Researcher: The surface this antibody Fv covers is mostly beta strand, with aromatic side chains set among charged ones. It belongs to a cytoplasmic protein from a Vulcanimicrobiota bacterium.

Target: MSVRFVSEPLLAAGAEYVTSPALSQGEPLLPRRFRWRNEELTIAEVTSTRRSTKDDRGDEYLAKHWYEVRLADGRDALIYFDRKVKRGVPRWWLYSIRSAD

Starting design: VH: EVQLVESGGGLVQPGGSLRLSCAASGYTFSDPFSHWVRQAPGKGLEWVGYNNPNSGGTNYNEKFKGRFTISSDKSKNTAYLQMNSLRAEDTAVYYCSRYDNDDGRFYWGQGTLVTVSS VL: DIQMTQSPSSLSASVGDRVTITCRASQAIDDYLAWYQQKPGKAPKLLIYSASSLNTGVPSRFSGSGSGTDFTLTISSLQPEDFATYYCQEIIFIPLTFGQGTKVEIK

The two are predicted to dock like this:
């Protein structure tokens, strides 16, 4: 029904990575599983990606890799990898999560 | 009743700086982050970005190239938009907006006008 | 970035007319779409959320329909207070994206 804006860190859970035609070389490897709050989120499918734009000179601060994913439980999520973080800040983030219901 | 009140707008010279505020009252959002949206005179609506004060999560429209910084003060239920290196094309009404995860609706303030002119 | 394209960009209509405005998304957004009305000098007013749900206090002459990529706002019988600019907004991607607007003017 509605989208939930979250904008919270994700932690990779386990050592498995997603393989998908939507993913290319030079991008961060997308973990199959993440821990978020008290949940484990398992990615079933990558439905789309958005990468750093070409010719982003001096745009290191804007270089994020966005992933629209379908979770194994039927929810959809928008996840990003932030290439620029302070020391100790996670690079993977859950921006939003949507119920299949 | 939800109320979002923007303040801090005004006239500023090119290259100058300005800080806008958005105070929320009459409602406690479970998700305390605000979006900023602007509208140049006679133009459409343009998303600026957001900040989540609990997590530090922040994202911006790439158009602004690091000139704008969004922050929050949870204790005052207030979001801020710091604008630096202002240009004439930044002239706009700036709105804050909050999304209620429970009802699926955006709530809007009345906006505050920023004019960048010599 | 997702693109949200409204049609028409402007229209002229008479009181009592049925007015239809379309919004097309460049990617599927299910029903995560809002419609706003905006009058000069005022903030956007939410009319429709979740593509078809009428917001509190909005007259029943307003309705929304569509899912996926094609959405429609309908005003069944245009009233004098309905002359305004109308915007659609998707709420699932980043950046959050608005249509370019549709200005409804009185004939």
């Amino acid at each position: 029904m509605s989208v939930r804006f979250v904008s919270e860190p994700l932690l990779a859970a386990g050592a498995e990575y997603v393989t998908s035609p939507a993913l290319s070389q030079g991008e961060p490897l997308l973990p199959r599983r993440f821990r978020w709050r008290n949940e484990e989120l398992t990615i079933a499918e990558v439905t789309s990606t958005r990468r750093s734009t070409k010719d982003d000179r001096g745009d290191e601060y804007l270089a994020k890799h966005w992933y629209e994913v379908r979770l194994a439980d039927g929810r959809d999520a928008l996840i990003y990898f932030d290439r620029k973080v302070k020391r100790g800040v996670p690079r993977w983030w859950l921006y939003s999560i949507r119920s299949a219901d | 009743e939800v109320q979002l009140v923007e303040s801090g707008g005004g006239l500023v010279q090119p290259g100058g700086s300005l800080r806008l505020s958005c105070a929320a009252s009459g409602y406690t959002f479970s998700d305390p982050f605000s979006h900023w949206v602007r509208q140049a005179p006679g133009k459409g609506l343009e998303w600026v970005g957001y900040n989540n004060p609990n997590s530090g999560g922040t994202n911006y429209n790439e158009k602004f190239k690091g000139r704008f910084t969004i922050s929050s003060d949870k204790s005052k239920n207030t979001a801020y938009l710091q604008m630096n290196s202002l240009r004439a094309e930044d002239t706009a009404v700036y709105y804050c907006s909050r999304y209620d995860n429970d009802d699926g609706r955006f709530y809007w303030g009345q906006g505050t006008l920023v004019t960048v002119s010599s | 970035d997702i693109q949200m394209t409204q049609s028409p960009s402007s229209l002229s209509a008479s009181v009592g007319d049925r007015v239809t405005i379309t919004c097309r998304a460049s990617q599927a957004i299910d029903d995560y779409l809002a419609w706003y009305q905006q009058k000069p000098g005022k903030a956007p007013k939410l009319l429709i959320y979740s593509a078809s749900s009428l917001n509190t206090g909005v007259p029943s002459r307003f309705s929304g329909s569509g899912s996926g990529t094609d959405f429609t706002l309908t005003i069944s019988s245009l009233q004098p207070e309905d002359f305004a600019t109308y915007y659609c907004q998707e709420i699932i991607f980043i950046p959050l994206t608005f249509g370019q607007g549709t200005k409804v003017e009185i004939k």

Modeller: The structures and binding effects here are a prediction model's presumably sensible guesses, not measurements. Numbering is sequential along each chain. HC and LC mark the binder's heavy and light chains, and unmarked residues are the target's.

Researcher: HC Asn101 lies against target Arg4 and hydrogen-bonds to the Phe5 backbone. Is HC Asn101Asp predicted to be a stronger or weaker binder than the start?

Modeller: Far weaker, with no reliable placement on the target. Aspartate lacks the amide's hydrogen-bond donor, which the backbone contact may need.

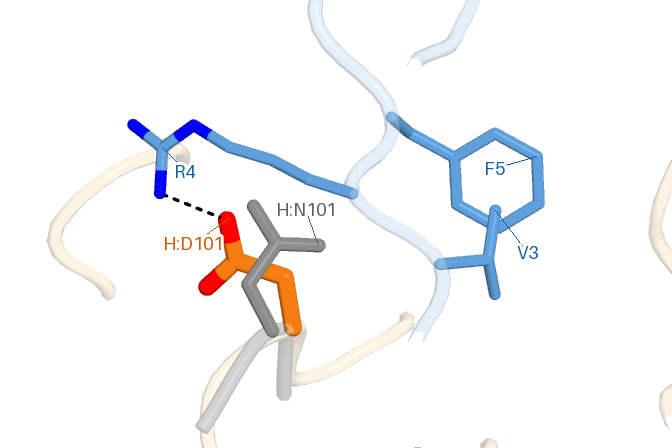
HC Asn101Asp, old side chain gray and new orange, with target Val3, Arg4 and Phe5 in blue. Each close-up shows one of several predicted models, with close polar atoms joined by dashes; a bond that most other predictions lack is treated as absent in the text.

Researcher: HC Tyr50 hydrogen-bonds to Ser7 and touches Tyr95, while LC Asp31 grazes Met1. Does HC Tyr50Lys + LC Asp31Leu gain or lose predicted affinity?

Modeller: It loses affinity. The lysine keeps both partners and the leucine finds no steady one. HC Thr58 and HC Asn59 lose hydrogen bonds to Lys64, perhaps outweighing the latter's new contacts with Ser7 and Tyr95.

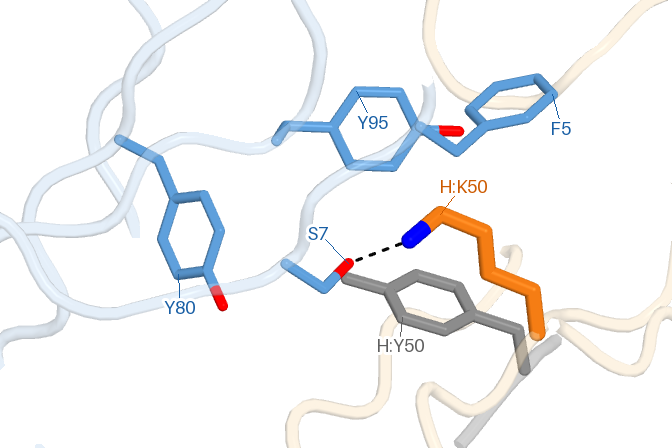
HC Tyr50Lys with target Phe5, Ser7, Tyr80 and Tyr95.

Researcher: LC Ile91 rests on Val3. Should I expect better or worse binding from LC Ile91Phe?

Modeller: About the same, so the start remains the current lead. The ring adds Phe5 and LC Asp30 pairs with Arg98, but losses elsewhere, including HC Asn59's hydrogen bond to Tyr80, may offset that.

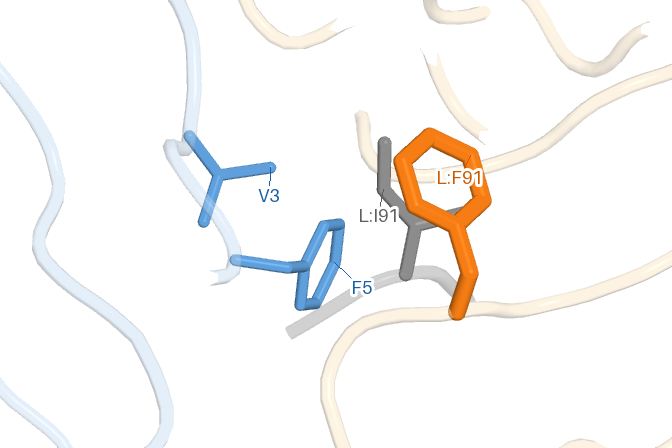
LC Ile91Phe with target Val3 and Phe5.

Researcher: HC Phe33 touches Phe5. Combining an edit there with two earlier ones, is HC Phe33Leu + HC Asn101Asp + LC Ile91Phe modelled as stronger or weaker?

Modeller: Far weaker, with no dependable binding geometry. HC Asn101Asp is the likely cause, since it does the same alone.

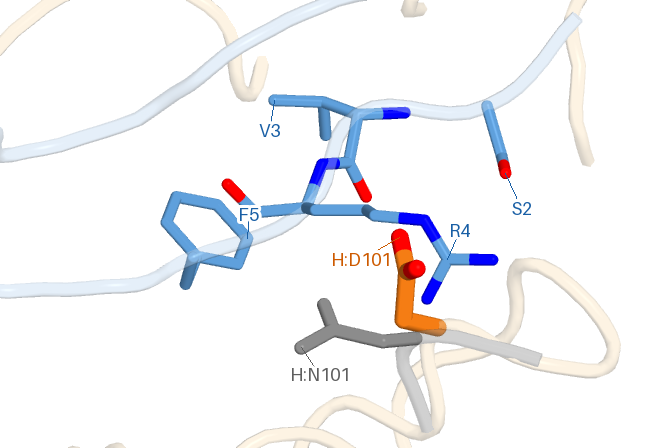
HC Asn101Asp, overlaid on the earlier pose, with target Val3, Arg4 and Phe5.

Researcher: HC Tyr99, like HC Phe33, contacts Phe5, and it hydrogen-bonds to the Val3 backbone. LC Ile94 sits against Trp66 and Tyr95, its backbone bonding to Arg50. Does predicted affinity rise or fall with HC Phe33Leu + HC Tyr99Arg + LC Ile94Pro?

Modeller: It rises, and this mutant becomes the current lead. Leucine touches Phe5 and Val6, arginine keeps Phe5 and the Val3 bond, and proline keeps both aromatics without the Arg50 bond. LC Ile91 now reaches Phe5, and LC Phe93 reaches Leu78. Closer nonpolar packing may be responsible, but no single edit can take the credit.

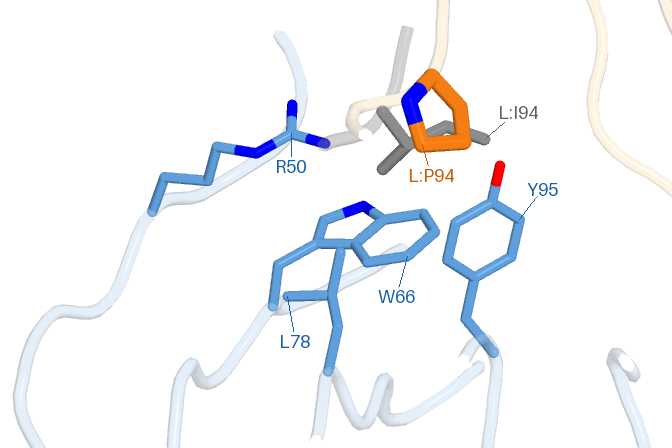
LC Ile94Pro with target Arg50, Trp66, Leu78 and Tyr95.

Researcher: HC Asn54 has no lasting target contact. Is HC Asn54Lys expected to bind better or worse than the current lead?

Modeller: Far worse, and its placement is uncertain. The contacts don't explain this.

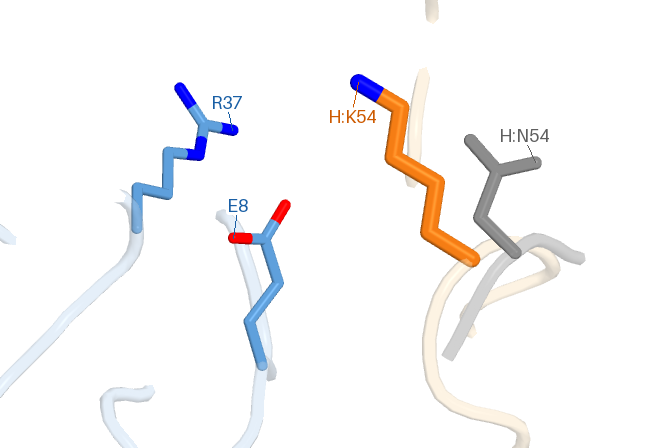
HC Asn54Lys, overlaid on the earlier pose, with target Glu8 and Arg37.

Researcher: HC Ser55 hydrogen-bonds to the Ser7 backbone and touches Glu8. Does HC Ser55Gly make a stronger or weaker predicted binder?

Modeller: A far weaker one, without a settled pose. Glycine removes the hydroxyl and may also loosen the loop.

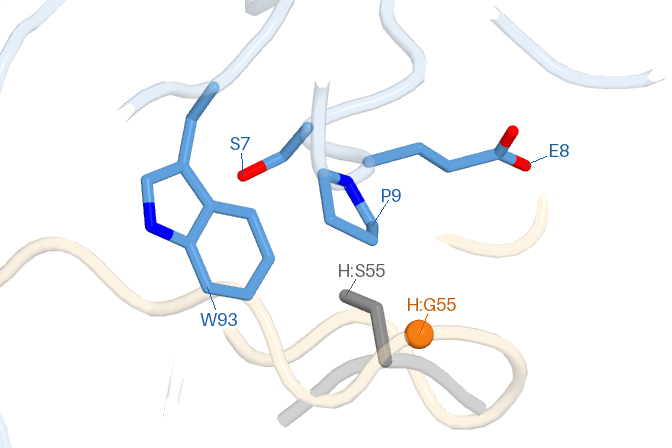
HC Ser55Gly with target Ser7, Glu8, Pro9 and Trp93.

Researcher: LC Pro94 nestles against Trp66 and Tyr95. Does LC Pro94Leu gain or lose computed affinity?

Modeller: It loses a great deal, and no trustworthy pose emerges. The starting isoleucine is accommodated here, so leucine's shape or the loss of proline's rigidity may matter more than size.

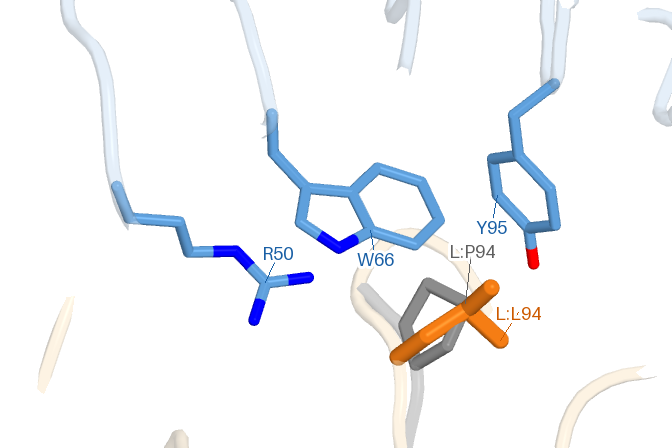
LC Pro94Leu, overlaid on the earlier pose, with target Arg50, Trp66 and Tyr95.

Researcher: Beside that proline, LC Phe93 touches Glu68 and Leu78, while HC Arg99 holds Val3 and Phe5. Would predicted binding improve or drop with HC Arg99Leu + LC Phe93Trp + LC Pro94Tyr?

Modeller: It drops sharply, leaving no reliable contacts to read. Two enlarged neighbours may crowd the light-chain loop, and leucine's side chain cannot hydrogen-bond to Val3.

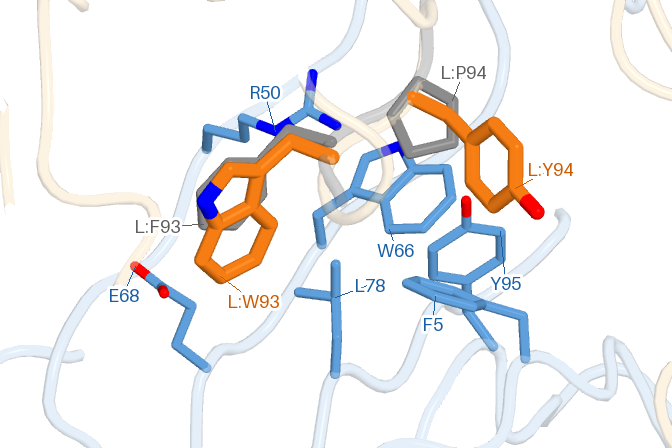
LC Phe93Trp + LC Pro94Tyr, overlaid on the earlier pose, with target Trp66, Glu68, Leu78 and Tyr95.

Researcher: LC Ile91 touches Phe5 in the current lead. In this setting, is LC Ile91Phe modelled as stronger or weaker?

Modeller: Stronger, and it is carried forward. The ring stays on Phe5, LC Tyr32 joins it, and LC Asp31 forms a salt bridge with Arg98, though LC Phe93 leaves Glu68. The same edit is neutral in the starting design, so its value apparently depends on the surrounding residues.

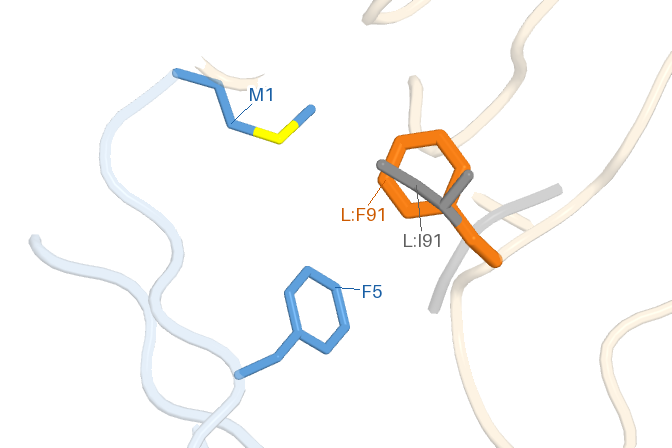
LC Ile91Phe with target Met1 and Phe5.

Researcher: With LC Asp31 now paired to Arg98, does LC Asp31Ser gain or lose predicted affinity?

Modeller: It loses heavily. Serine has no stable partner, the binder shifts, and LC Tyr32 loses its Phe5 contact and a hydrogen bond to Arg98. The charge pair probably anchors this loop.

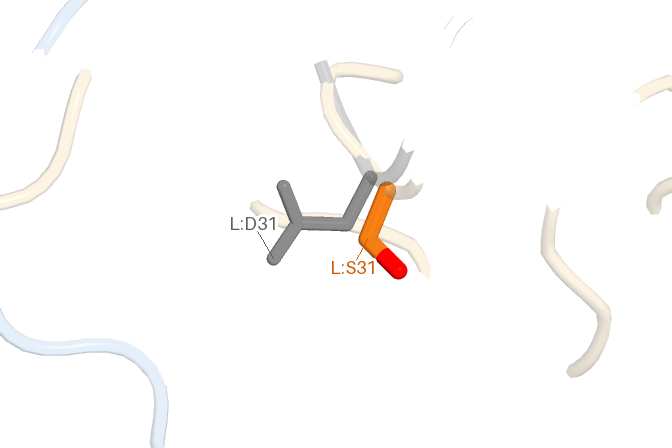
LC Asp31Ser, with the old binder overlaid on the new pose.

Researcher: HC Leu33 touches Phe5, HC Tyr50 meets Ser7 and Tyr95, and LC Ser50 brushes Met1. Should I expect better or worse from HC Leu33Ala + HC Tyr50Arg + LC Ser50Thr?

Modeller: Far worse, with no convincing placement. Less nonpolar surface against Phe5 and the missing ring beside Tyr95 could both contribute.

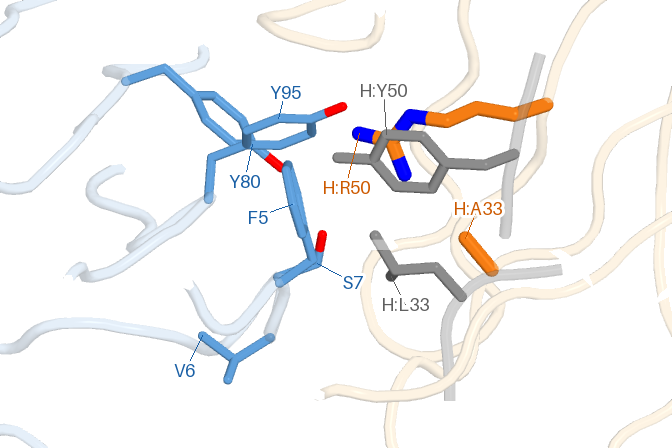
HC Tyr50Arg + HC Leu33Ala with target Phe5, Ser7 and Tyr95.

Researcher: HC Ser30 grazes Arg4, LC Asp31 pairs with Arg98, and LC Ile92 skims Phe5, Glu68, Leu78 and Tyr95. Is HC Ser30Trp + LC Asp31Tyr + LC Ile92Met a stronger or weaker predicted binder?

Modeller: A far weaker one, its pose unresolved. Removing the salt bridge is a plausible cause, though the added bulk may also matter.

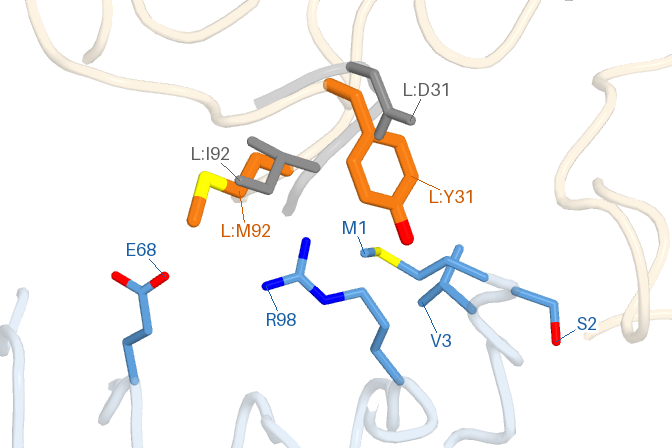
LC Asp31Tyr + LC Ile92Met with target Met1, Glu68 and Arg98.

Researcher: LC Asp31Trp + LC Ser50Tyr replaces the Arg98 partner and the serine near Met1. Does computed affinity rise or fall?

Modeller: It falls. Tyrosine reaches Val3, but tryptophan only brushes Arg98, so the new packing seemingly fails to repay the lost charge pair.

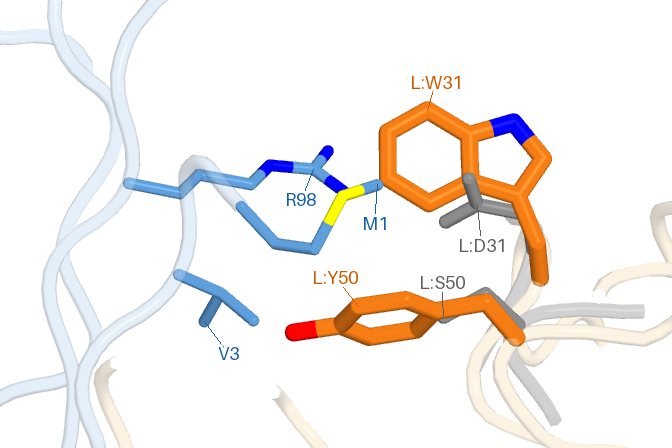
LC Asp31Trp + LC Ser50Tyr with target Met1, Val3 and Arg98.

Researcher: HC Arg99 and LC Phe91 both contact Phe5, and LC Asp31 still holds Arg98. Is binding expected to be better or worse with HC Arg99Gln + LC Asp31Val + LC Phe91Tyr?

Modeller: Worse. Glutamine and tyrosine keep Phe5, and HC Asn101 gains hydrogen bonds, but valine has no consistent contact. Losing the salt bridge and HC Asn59's bond to Lys64 may tip the balance.

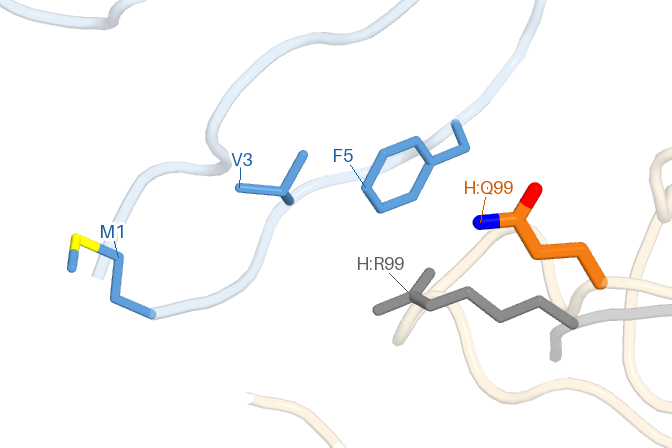
HC Arg99Gln with target Met1, Val3 and Phe5.

Researcher: LC Phe93 now lies against Arg50 and Leu78. Is LC Phe93Gly predicted to be stronger or weaker?

Modeller: Far weaker, with no clear docking position. Glycine presumably leaves a gap and makes the loop more flexible.

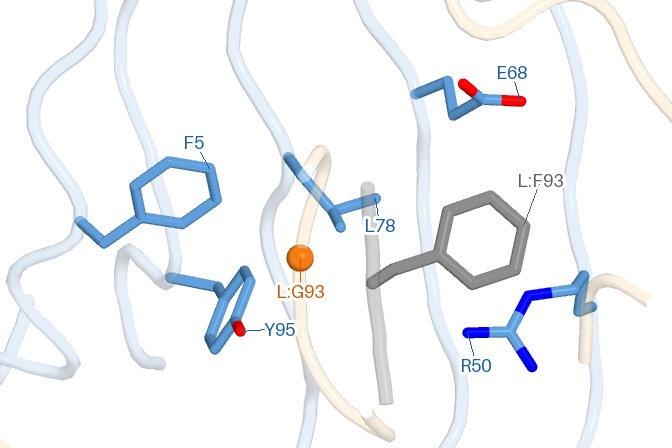
LC Phe93Gly, overlaid on the earlier pose, with target Arg50, Glu68 and Leu78.

Researcher: LC Ile92Tyr + LC Phe93Ile changes that same ring and the neighbour that skims Glu68 and Leu78. Does it gain or lose predicted affinity?

Modeller: It gains, and becomes the current lead. Tyrosine hydrogen-bonds to Glu68 and presses against it and Leu78, while isoleucine keeps Arg50 and Leu78 and adds Trp66. Together they probably fill this patch more fully.

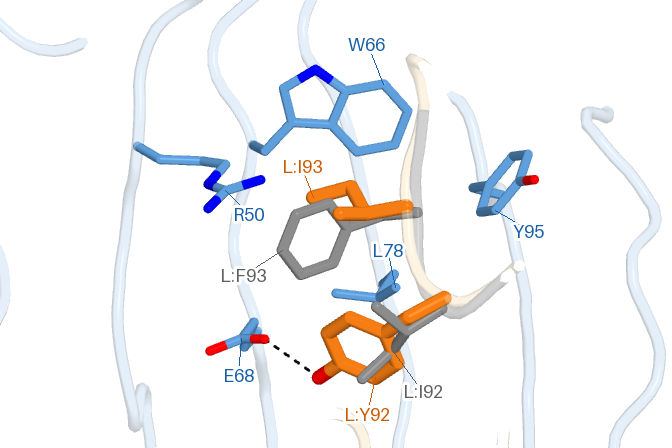
LC Ile92Tyr + LC Phe93Ile with target Arg50, Trp66, Glu68 and Leu78.

Researcher: Which design comes out best overall?

Modeller: That one, predicted to bind far better than the start. It carries HC Phe33Leu + HC Tyr99Arg + LC Ile91Phe + LC Ile92Tyr + LC Phe93Ile + LC Ile94Pro.

Final design: VH: EVQLVESGGGLVQPGGSLRLSCAASGYTFSDPLSHWVRQAPGKGLEWVGYNNPNSGGTNYNEKFKGRFTISSDKSKNTAYLQMNSLRAEDTAVYYCSRRDNDDGRFYWGQGTLVTVSS VL: DIQMTQSPSSLSASVGDRVTITCRASQAIDDYLAWYQQKPGKAPKLLIYSASSLNTGVPSRFSGSGSGTDFTLTISSLQPEDFATYYCQEFYIPPLTFGQGTKVEIK

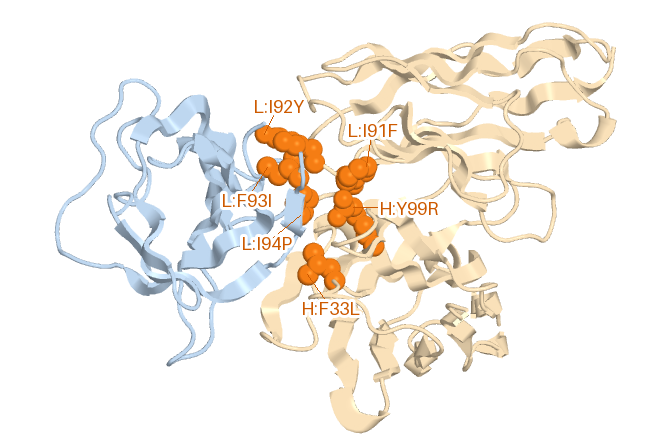
The final complex, target pale blue and binder pale orange, with side chains changed from the start as orange spheres.

Researcher: What does this target want from a binder?

Modeller: The predictions favor surrounding target Phe5 with HC Leu33, the long side chain of HC Arg99, and the rings of LC Tyr32 and LC Phe91. Over Trp66, Glu68, Leu78 and Tyr95, they favor a hydrogen-bonding aromatic at LC 92, a hydrophobic side chain at LC 93 and proline at LC 94.

They also favor keeping the polar anchors: LC Asp31's negative charge opposite Arg98, HC Asn101's amide and HC Ser55's hydroxyl against the target backbone, and HC Tyr50 beside Ser7. They argue against glycine at HC 55 or LC 93, aspartate at HC 101, leucine at LC 94, and lysine at HC 54, even though the asparagine there has no steady target contact.